Mutating a nanobody against a WYL domain-containing protein

The target is a bacterial WYL domain-containing protein, or possibly one domain of it.

Target sequence: MVNTHDLIAQAIREKKQITAYYQDYFREMCPHALGTKKGKPQALFYQFGGESSKGQVFPGSDTNWRCIPIEGLVGVTIREGEWYTANNHSRAQTCIDYIEVEVSI

Its site centres on the aromatic strand residues Y21 and F26, with acidic D24, E28 and E51 nearby. The binder is a 117-residue nanobody, numbered sequentially along its chain.

Starting sequence: QVQLVESGGGLVQAGGSLRLSCAASGITFSSSDMAWYRQDPGKQRALVARILRSGNIIYDDSVKGRFTISRDNAKNTVHLQMNSLKPEDTAVYYCNAFDKRSKQEYWGQGTQVTVSS

Modelled complex:
């Protein structure tokens, strides 16, 4: 059985997209880092599609980065697709204390 | 009790069309996201198309321009119009619902689509 942690780790290593529900919104995301925050599994995602509480999400908006405790994800799937990311100040997030796996640049 | 019942699958020649239907009961349909997934043997289910409760639609890149998802909130149905079918579209297709009220994901039993060359 492949759990959420292993799917996200695979998606990071292979630069694949993740789709899932988080806080009742369907999200299309590119995972960038996986590890622990205060001892709990957590991942940094760039959300490029789907929705958030503010409506539809597009690449290049003000707030695309999501710091998500992976236990809160429902219906996680991995798929091929375009890799989305952003440069500069979006990388300043301190989502993860101890990185287990992170995208290669 | 939640039920998602798919219909419309079958055998079709490449280039042909099929229309899948999913009848939903036991959910608050107007507040649910509805979707079609496919499953190949030995693989996890993959999203084909999703129509959100907001009306926003998401398609997998491989089906854009060929497949159309739609919903009828009055009849509690979701449909997938599958045009220009290819042999690689062969799979079991599942209806999927995420009901915001129950905060749960539900699945149908699946319907086989087979596209012959």
């Amino acid at each position: 059985m492949v759990n959420t942690h292993d799917l996200i780790a695979q998606a990071i290593r292979e630069k694949k997209q993740i789709t899932a529900y988080y806080q009742d919104y369907f999200r299309e995301m590119c995972p960038h880092a996986l590890g622990t925050k205060k001892g709990k599994p957590q991942a940094l995602f760039y959300q490029f599609g789907g929705e958030s509480s503010k409506g539809q999400v597009f690449p290049g908006s003000d707030t695309n980065w999501r710091c998500i405790p992976i236990e809160g994800l429902v219906g996680v799937t991995i798929r091929e697709g375009e890799w989305y990311t952003a440069n500069n100040h979006s990388r300043a997030q301190t989502c993860i204390d101890y990185i287990e796996v992170e995208v290669s640049i | 009790q939640v039920q998602l019942v798919e219909s419309g699958g079958g055998l079709v020649q490449a280039g042909g069309s099929l229309r899948l239907s999913c009848a939903a009961s036991g959910i608050t349909f107007s507040s649910s996201d509805m979707a079609w997934y496919r499953q190949d043997p030995g693989k996890q289910r993959a999203l084909v198309a999703r129509i959100l409760r907001s009306g926003n639609i998401i398609y997998d890149d491989s089906v854009k321009g060929r497949f159309t998802i739609s919903r009828d909130n009055a009849k509690n149905t979701v449909h997938l119009q599958m045009n220009s079918l290819k042999p690689e579209d062969t799979a079991v297709y599942y209806c999927n619902a995420f009901d915001k009220r129950s905060k749960q994901e539900y699945w149908g039993q699946g319907t086989q689509v087979t596209v012959s060359s």

All structures and effects here come from computation, not from experiment. Each variant carries binder mutations and is compared with the parent sequence, the best design up to that point.

1. Q: What does I58→Y/K100→W do? A: The variant ranks far lower and is set aside. In the parent sequence, CDR2's I58 rests on target F26 and E28, and CDR3's K100 lies against target D24. Tryptophan removes a positive charge beside that acid, but no reliable pose emerges, and either mutation could be responsible.

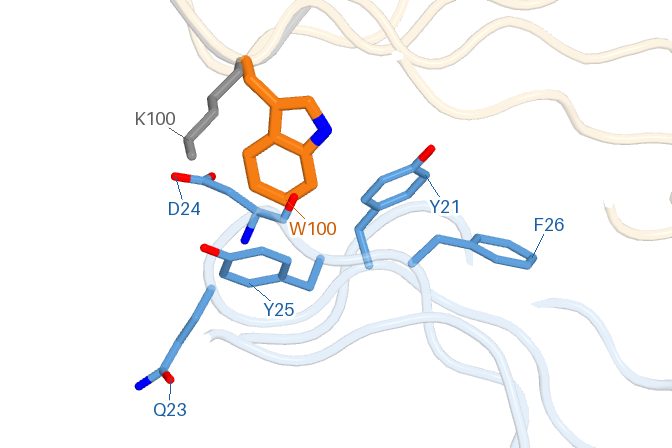
K100→W laid onto the parent's pose near target D24, with the old side chain gray, the new one orange and target residues blue. In every panel, a dashed line is a polar contact in that particular model; the description keeps to bonds found in a majority of the models.

2. Q: How does S54→N/F98→P fare? A: Predicted affinity is much lower, and the model cannot place the binder with confidence. S54 in CDR2 normally hydrogen-bonds to target E51, while F98 in CDR3 lies on target Y21 and D24. Asparagine may be too long for the first role, or proline may distort CDR3.

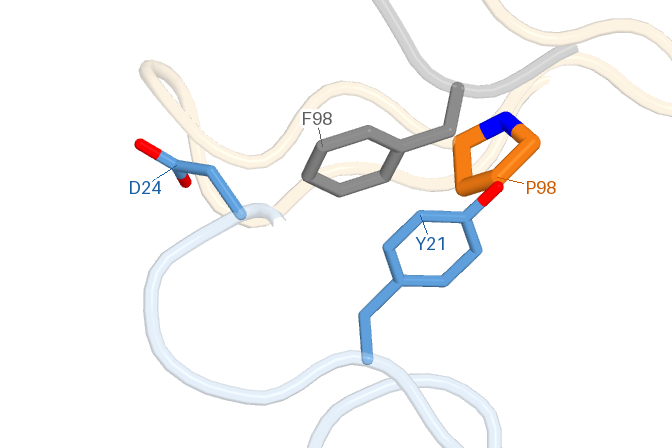
F98→P laid onto the parent's pose beside target Y21 and D24.

3. Q: What follows from I58→Y/R101→S? A: This is a far better predicted binder, and it becomes the parent sequence. Y58 keeps isoleucine's contacts with target F26 and E28, then reaches further to touch target G50 and hydrogen-bond to its backbone. Binder L52 also gains contact with target F26. Position 101 in CDR3 makes no lasting contact before or after, so tyrosine's ring and hydroxyl are the likelier explanation, though serine may contribute.

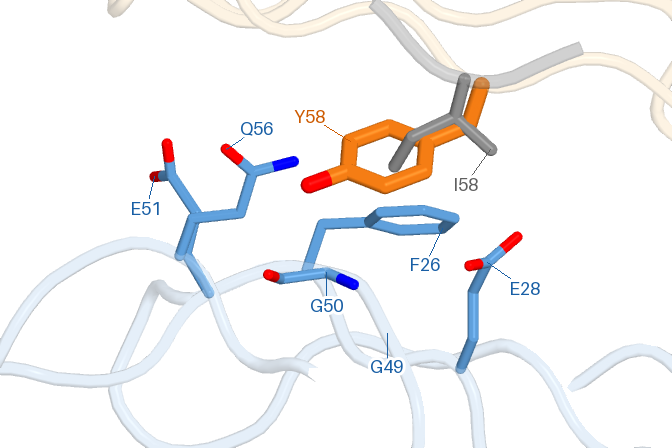
I58→Y with target F26, E28 and G50.

4. Q: And R50→K/K103→H? A: The variant ranks higher, so both mutations pass into the parent sequence. In CDR2, K50 retains arginine's hydrogen bond to target Y21 and its contact with target F26, but no longer packs against the Y21 side. In CDR3, H103 stays against target D24, exchanging a salt bridge for a hydrogen bond. The smaller side chains may fit more easily, but the contacts alone do not explain the gain.

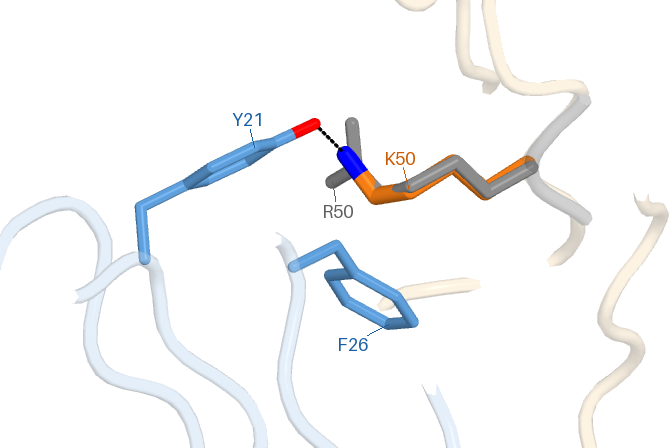
R50→K beside target Y21 and F26.

5. Q: What is the effect of F29→V/F98→I? A: Predicted affinity is about unchanged, and the parent sequence stays. Position 29 in CDR1 has no stable target contact either way. I98 still touches target Y21, but binder residues 98, 100 and 103 all stop packing against target D24. New contacts may compensate: binder N56 touches target Q56, binder Y58 hydrogen-bonds to that glutamine, and framework D61 bonds to the backbone of target E82.

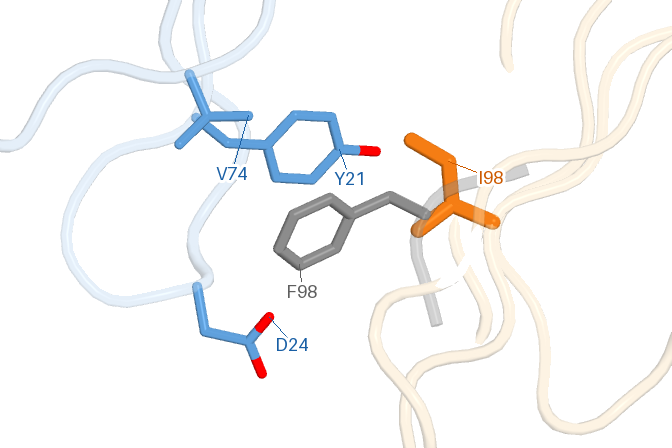
F98→I among target Y21, D24 and V74.

6. Q: What happens with F29→V/K100→W? A: The predicted effect is strongly negative. No dependable pose remains to show what replaces K100's contact with target D24. F29→V was tolerated in variant 5, and K100→W also appeared in variant 1, so suspicion falls on a bulky, neutral ring replacing lysine beside an acid.

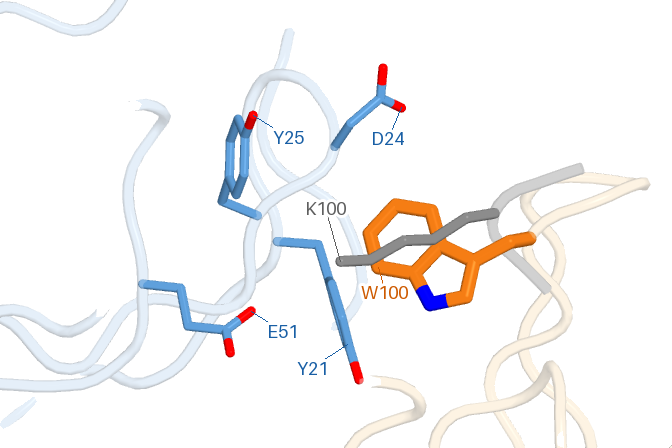
K100→W near target Y21, D24 and Y25.

7. Q: Where does K50→R/E105→R rank? A: Far lower, with its placement uncertain. K50 contacts target Y21 and F26, as arginine did in earlier designs, while E105 in CDR3 only grazes target V74 and G75. Since R50 was accommodated before, the charge reversal at 105 is the likelier cause, though such faint contacts do not say why.

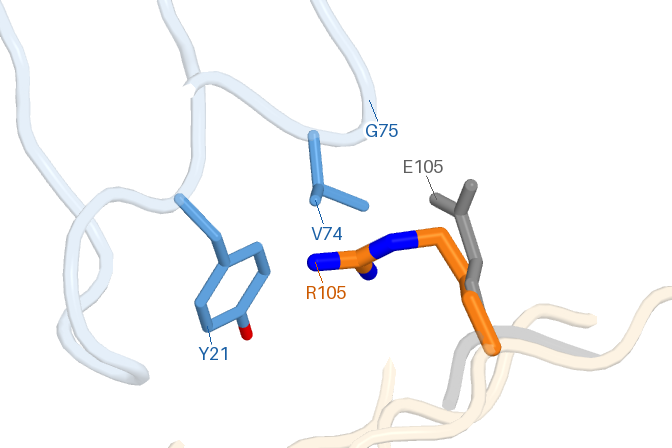
E105→R laid onto the parent's pose near target V74 and G75.

8. Q: What comes of K50→L/K100→R? A: This is a much poorer predicted binder, without a trustworthy pose. Leucine cannot make K50's hydrogen bond to target Y21. Arginine keeps the positive charge near target D24 but has a broader tip than lysine. Either change could matter.

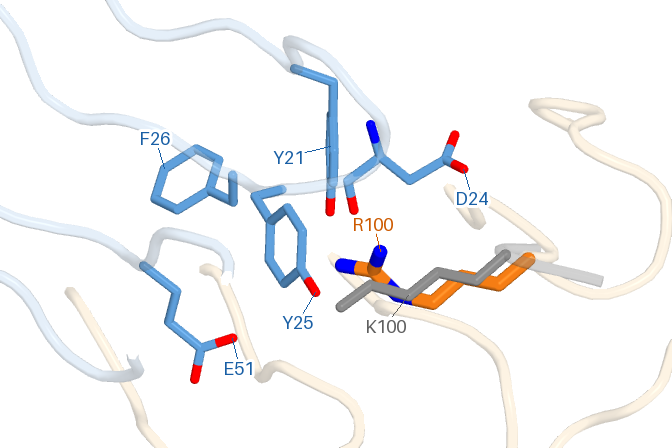
K100→R laid onto the parent's pose near target D24 and Y25.

9. Q: How about L52→F/Y58→F? A: Predicted affinity is far lower, and the binding geometry is unresolved. In the parent sequence, CDR2's L52 fits against target F26 and E51, where a ring may be crowded. F58 keeps the aromatic ring but lacks the hydroxyl suited to bonding with target G50.

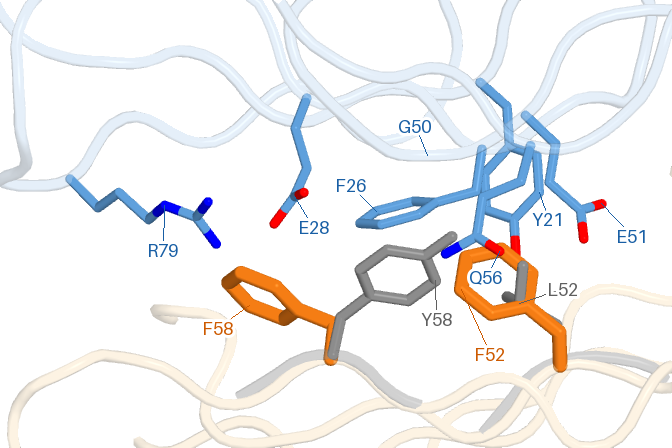
L52→F/Y58→F laid onto the parent's pose around target F26, G50 and E51.

10. Q: What does Y58→F/F98→H bring? A: It ranks much lower, and the model settles on no convincing arrangement. The hydroxyl facing target G50 is again missing, and a smaller, polar ring replaces the phenylalanine on target Y21 and D24. The two effects cannot be separated.

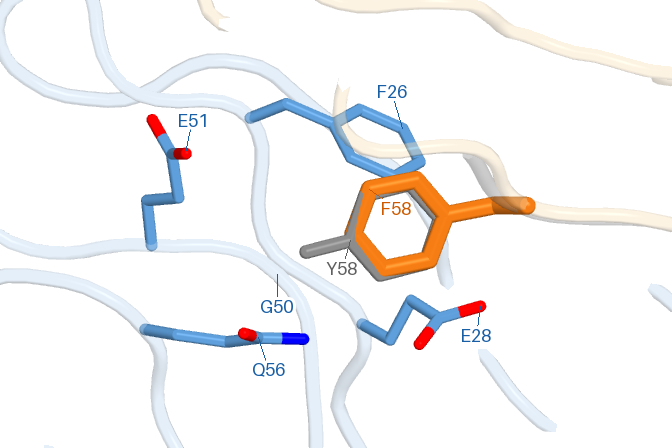
Y58→F laid onto the parent's pose beside target F26, E28 and G50.

11. Q: How does D33→S/N56→Y compare? A: The predicted effect is sharply negative, leaving the pose in doubt. D33 in CDR1 touches and hydrogen-bonds to target Y21, and N56 in CDR2 bonds to target E51. Serine may fall short of the first partner, while tyrosine may overshoot the second.

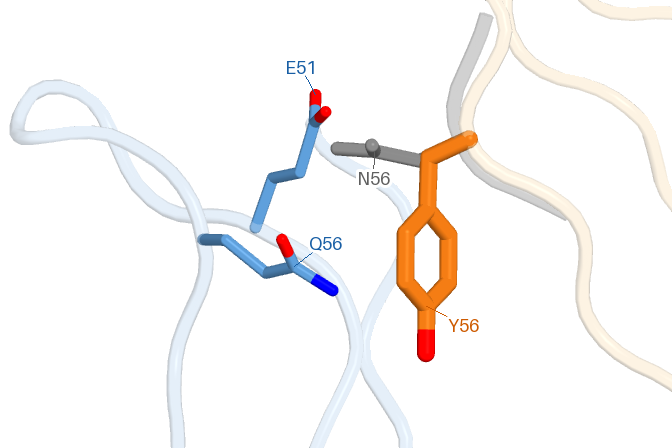
N56→Y laid onto the parent's pose beside target E51 and Q56.

12. Q: What results from L52→R/F98→L? A: A far poorer predicted binder, with no credible docking. Arginine might seem suited to target E51, but it replaces a compact hydrophobic contact with target F26. Leucine removes the ring against target Y21, although nonaromatic isoleucine was tolerated there. That points tentatively to R52, or to leucine's different branching.

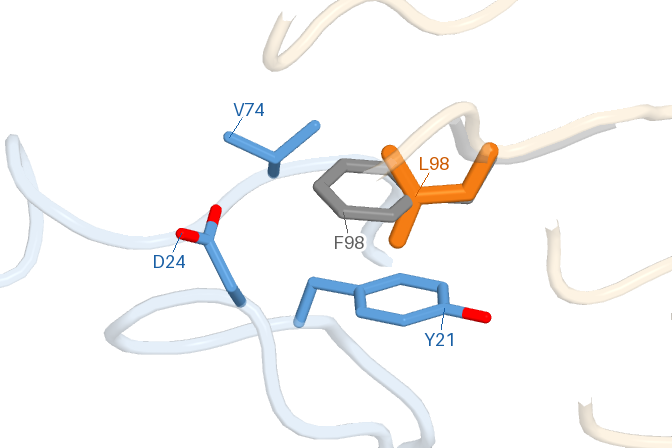
F98→L laid onto the parent's pose among target Y21, D24 and V74.

13. Q: What about D33→E/F98→Y? A: Predicted affinity is much lower, and the complex is not reliably modelled. Both original residues touch target Y21, and both grow slightly, by a methylene and a hydroxyl respectively. There may be little spare room around that tyrosine.

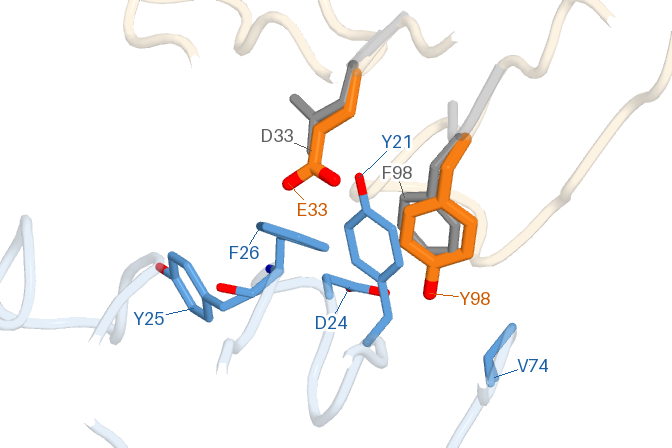
D33→E/F98→Y laid onto the parent's pose around target Y21 and D24.

14. Q: Where does N56→P/F98→G land? A: It ranks far lower and has no well-defined pose. Proline cannot offer asparagine's hydrogen bond to target E51, and glycine leaves no side chain to cover target Y21 and D24. Both may also alter loop shape.

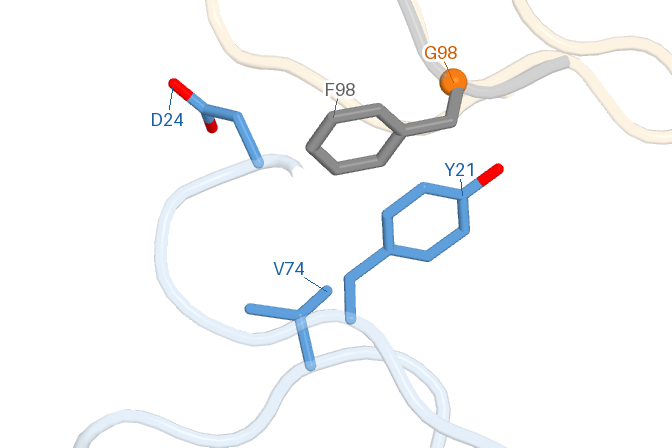
F98→G laid onto the parent's pose near target Y21 and D24.

15. Q: What changes with Y58→F/F98→S? A: The predicted effect is heavily negative, with no secure placement. Small, polar serine gives up the hydrophobic surface against target Y21, and F58 cannot hydrogen-bond to target G50. Every variant carrying F58 so far ranks far lower, but each has a second mutation.

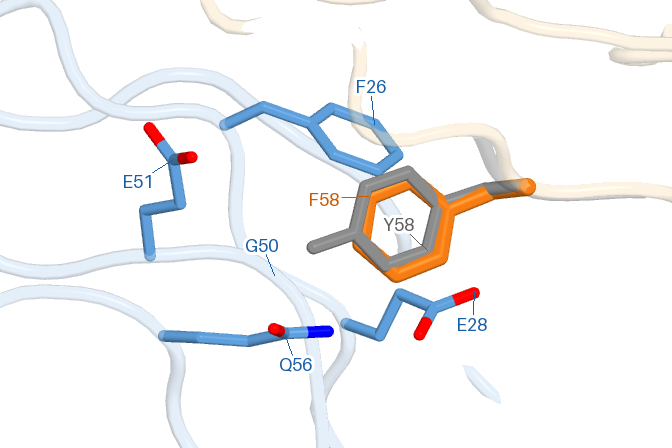
Y58→F laid onto the parent's pose near target F26 and G50.

16. Q: How does S54→Y/Y58→W turn out? A: It is a much poorer predicted binder, and its orientation is uncertain. A large ring replaces the small serine bonded to target E51, while tryptophan brings extra bulk and no hydroxyl to target F26, E28 and G50. Crowding along CDR2 is a plausible cause.

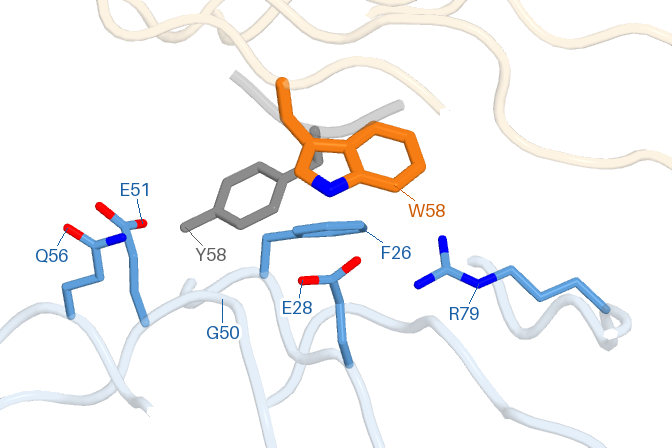
Y58→W with target F26, E28 and G50.

The best design is variant 4, which carries R50→K/I58→Y/R101→S/K103→H. It ranks far higher than the start, and its predicted interface is moderately confident.

Final sequence: QVQLVESGGGLVQAGGSLRLSCAASGITFSSSDMAWYRQDPGKQRALVAKILRSGNIYYDDSVKGRFTISRDNAKNTVHLQMNSLKPEDTAVYYCNAFDKSSHQEYWGQGTQVTVSS

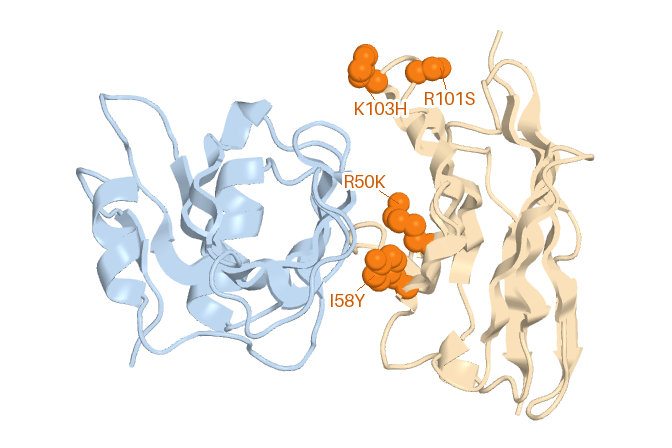
The whole final complex, with the target pale blue, the binder pale orange and side chains that differ from the start as orange spheres.

What does this target want? The predictions favor a binder that covers its two aromatic residues and meets the nearby acids with hydrogen-bond donors. Target Y21 takes hydrogen bonds from binder D33 and K50, plus a hydrophobic contact from position 98, where phenylalanine serves and isoleucine is tolerated. Target F26 is covered by binder L47, K50, L52 and Y58, with that tyrosine also bonding to the target G50 backbone. Target E51 pairs with the small polar binder residues S54 and N56, and target D24 with binder K100 and H103.

The predictions disfavor tryptophan at binder position 100, losing the hydroxyl at 58, larger side chains at 52, 54 or 56, and polar residues, proline or glycine at 98. Because every mutation comes paired with another, these preferences remain inferences.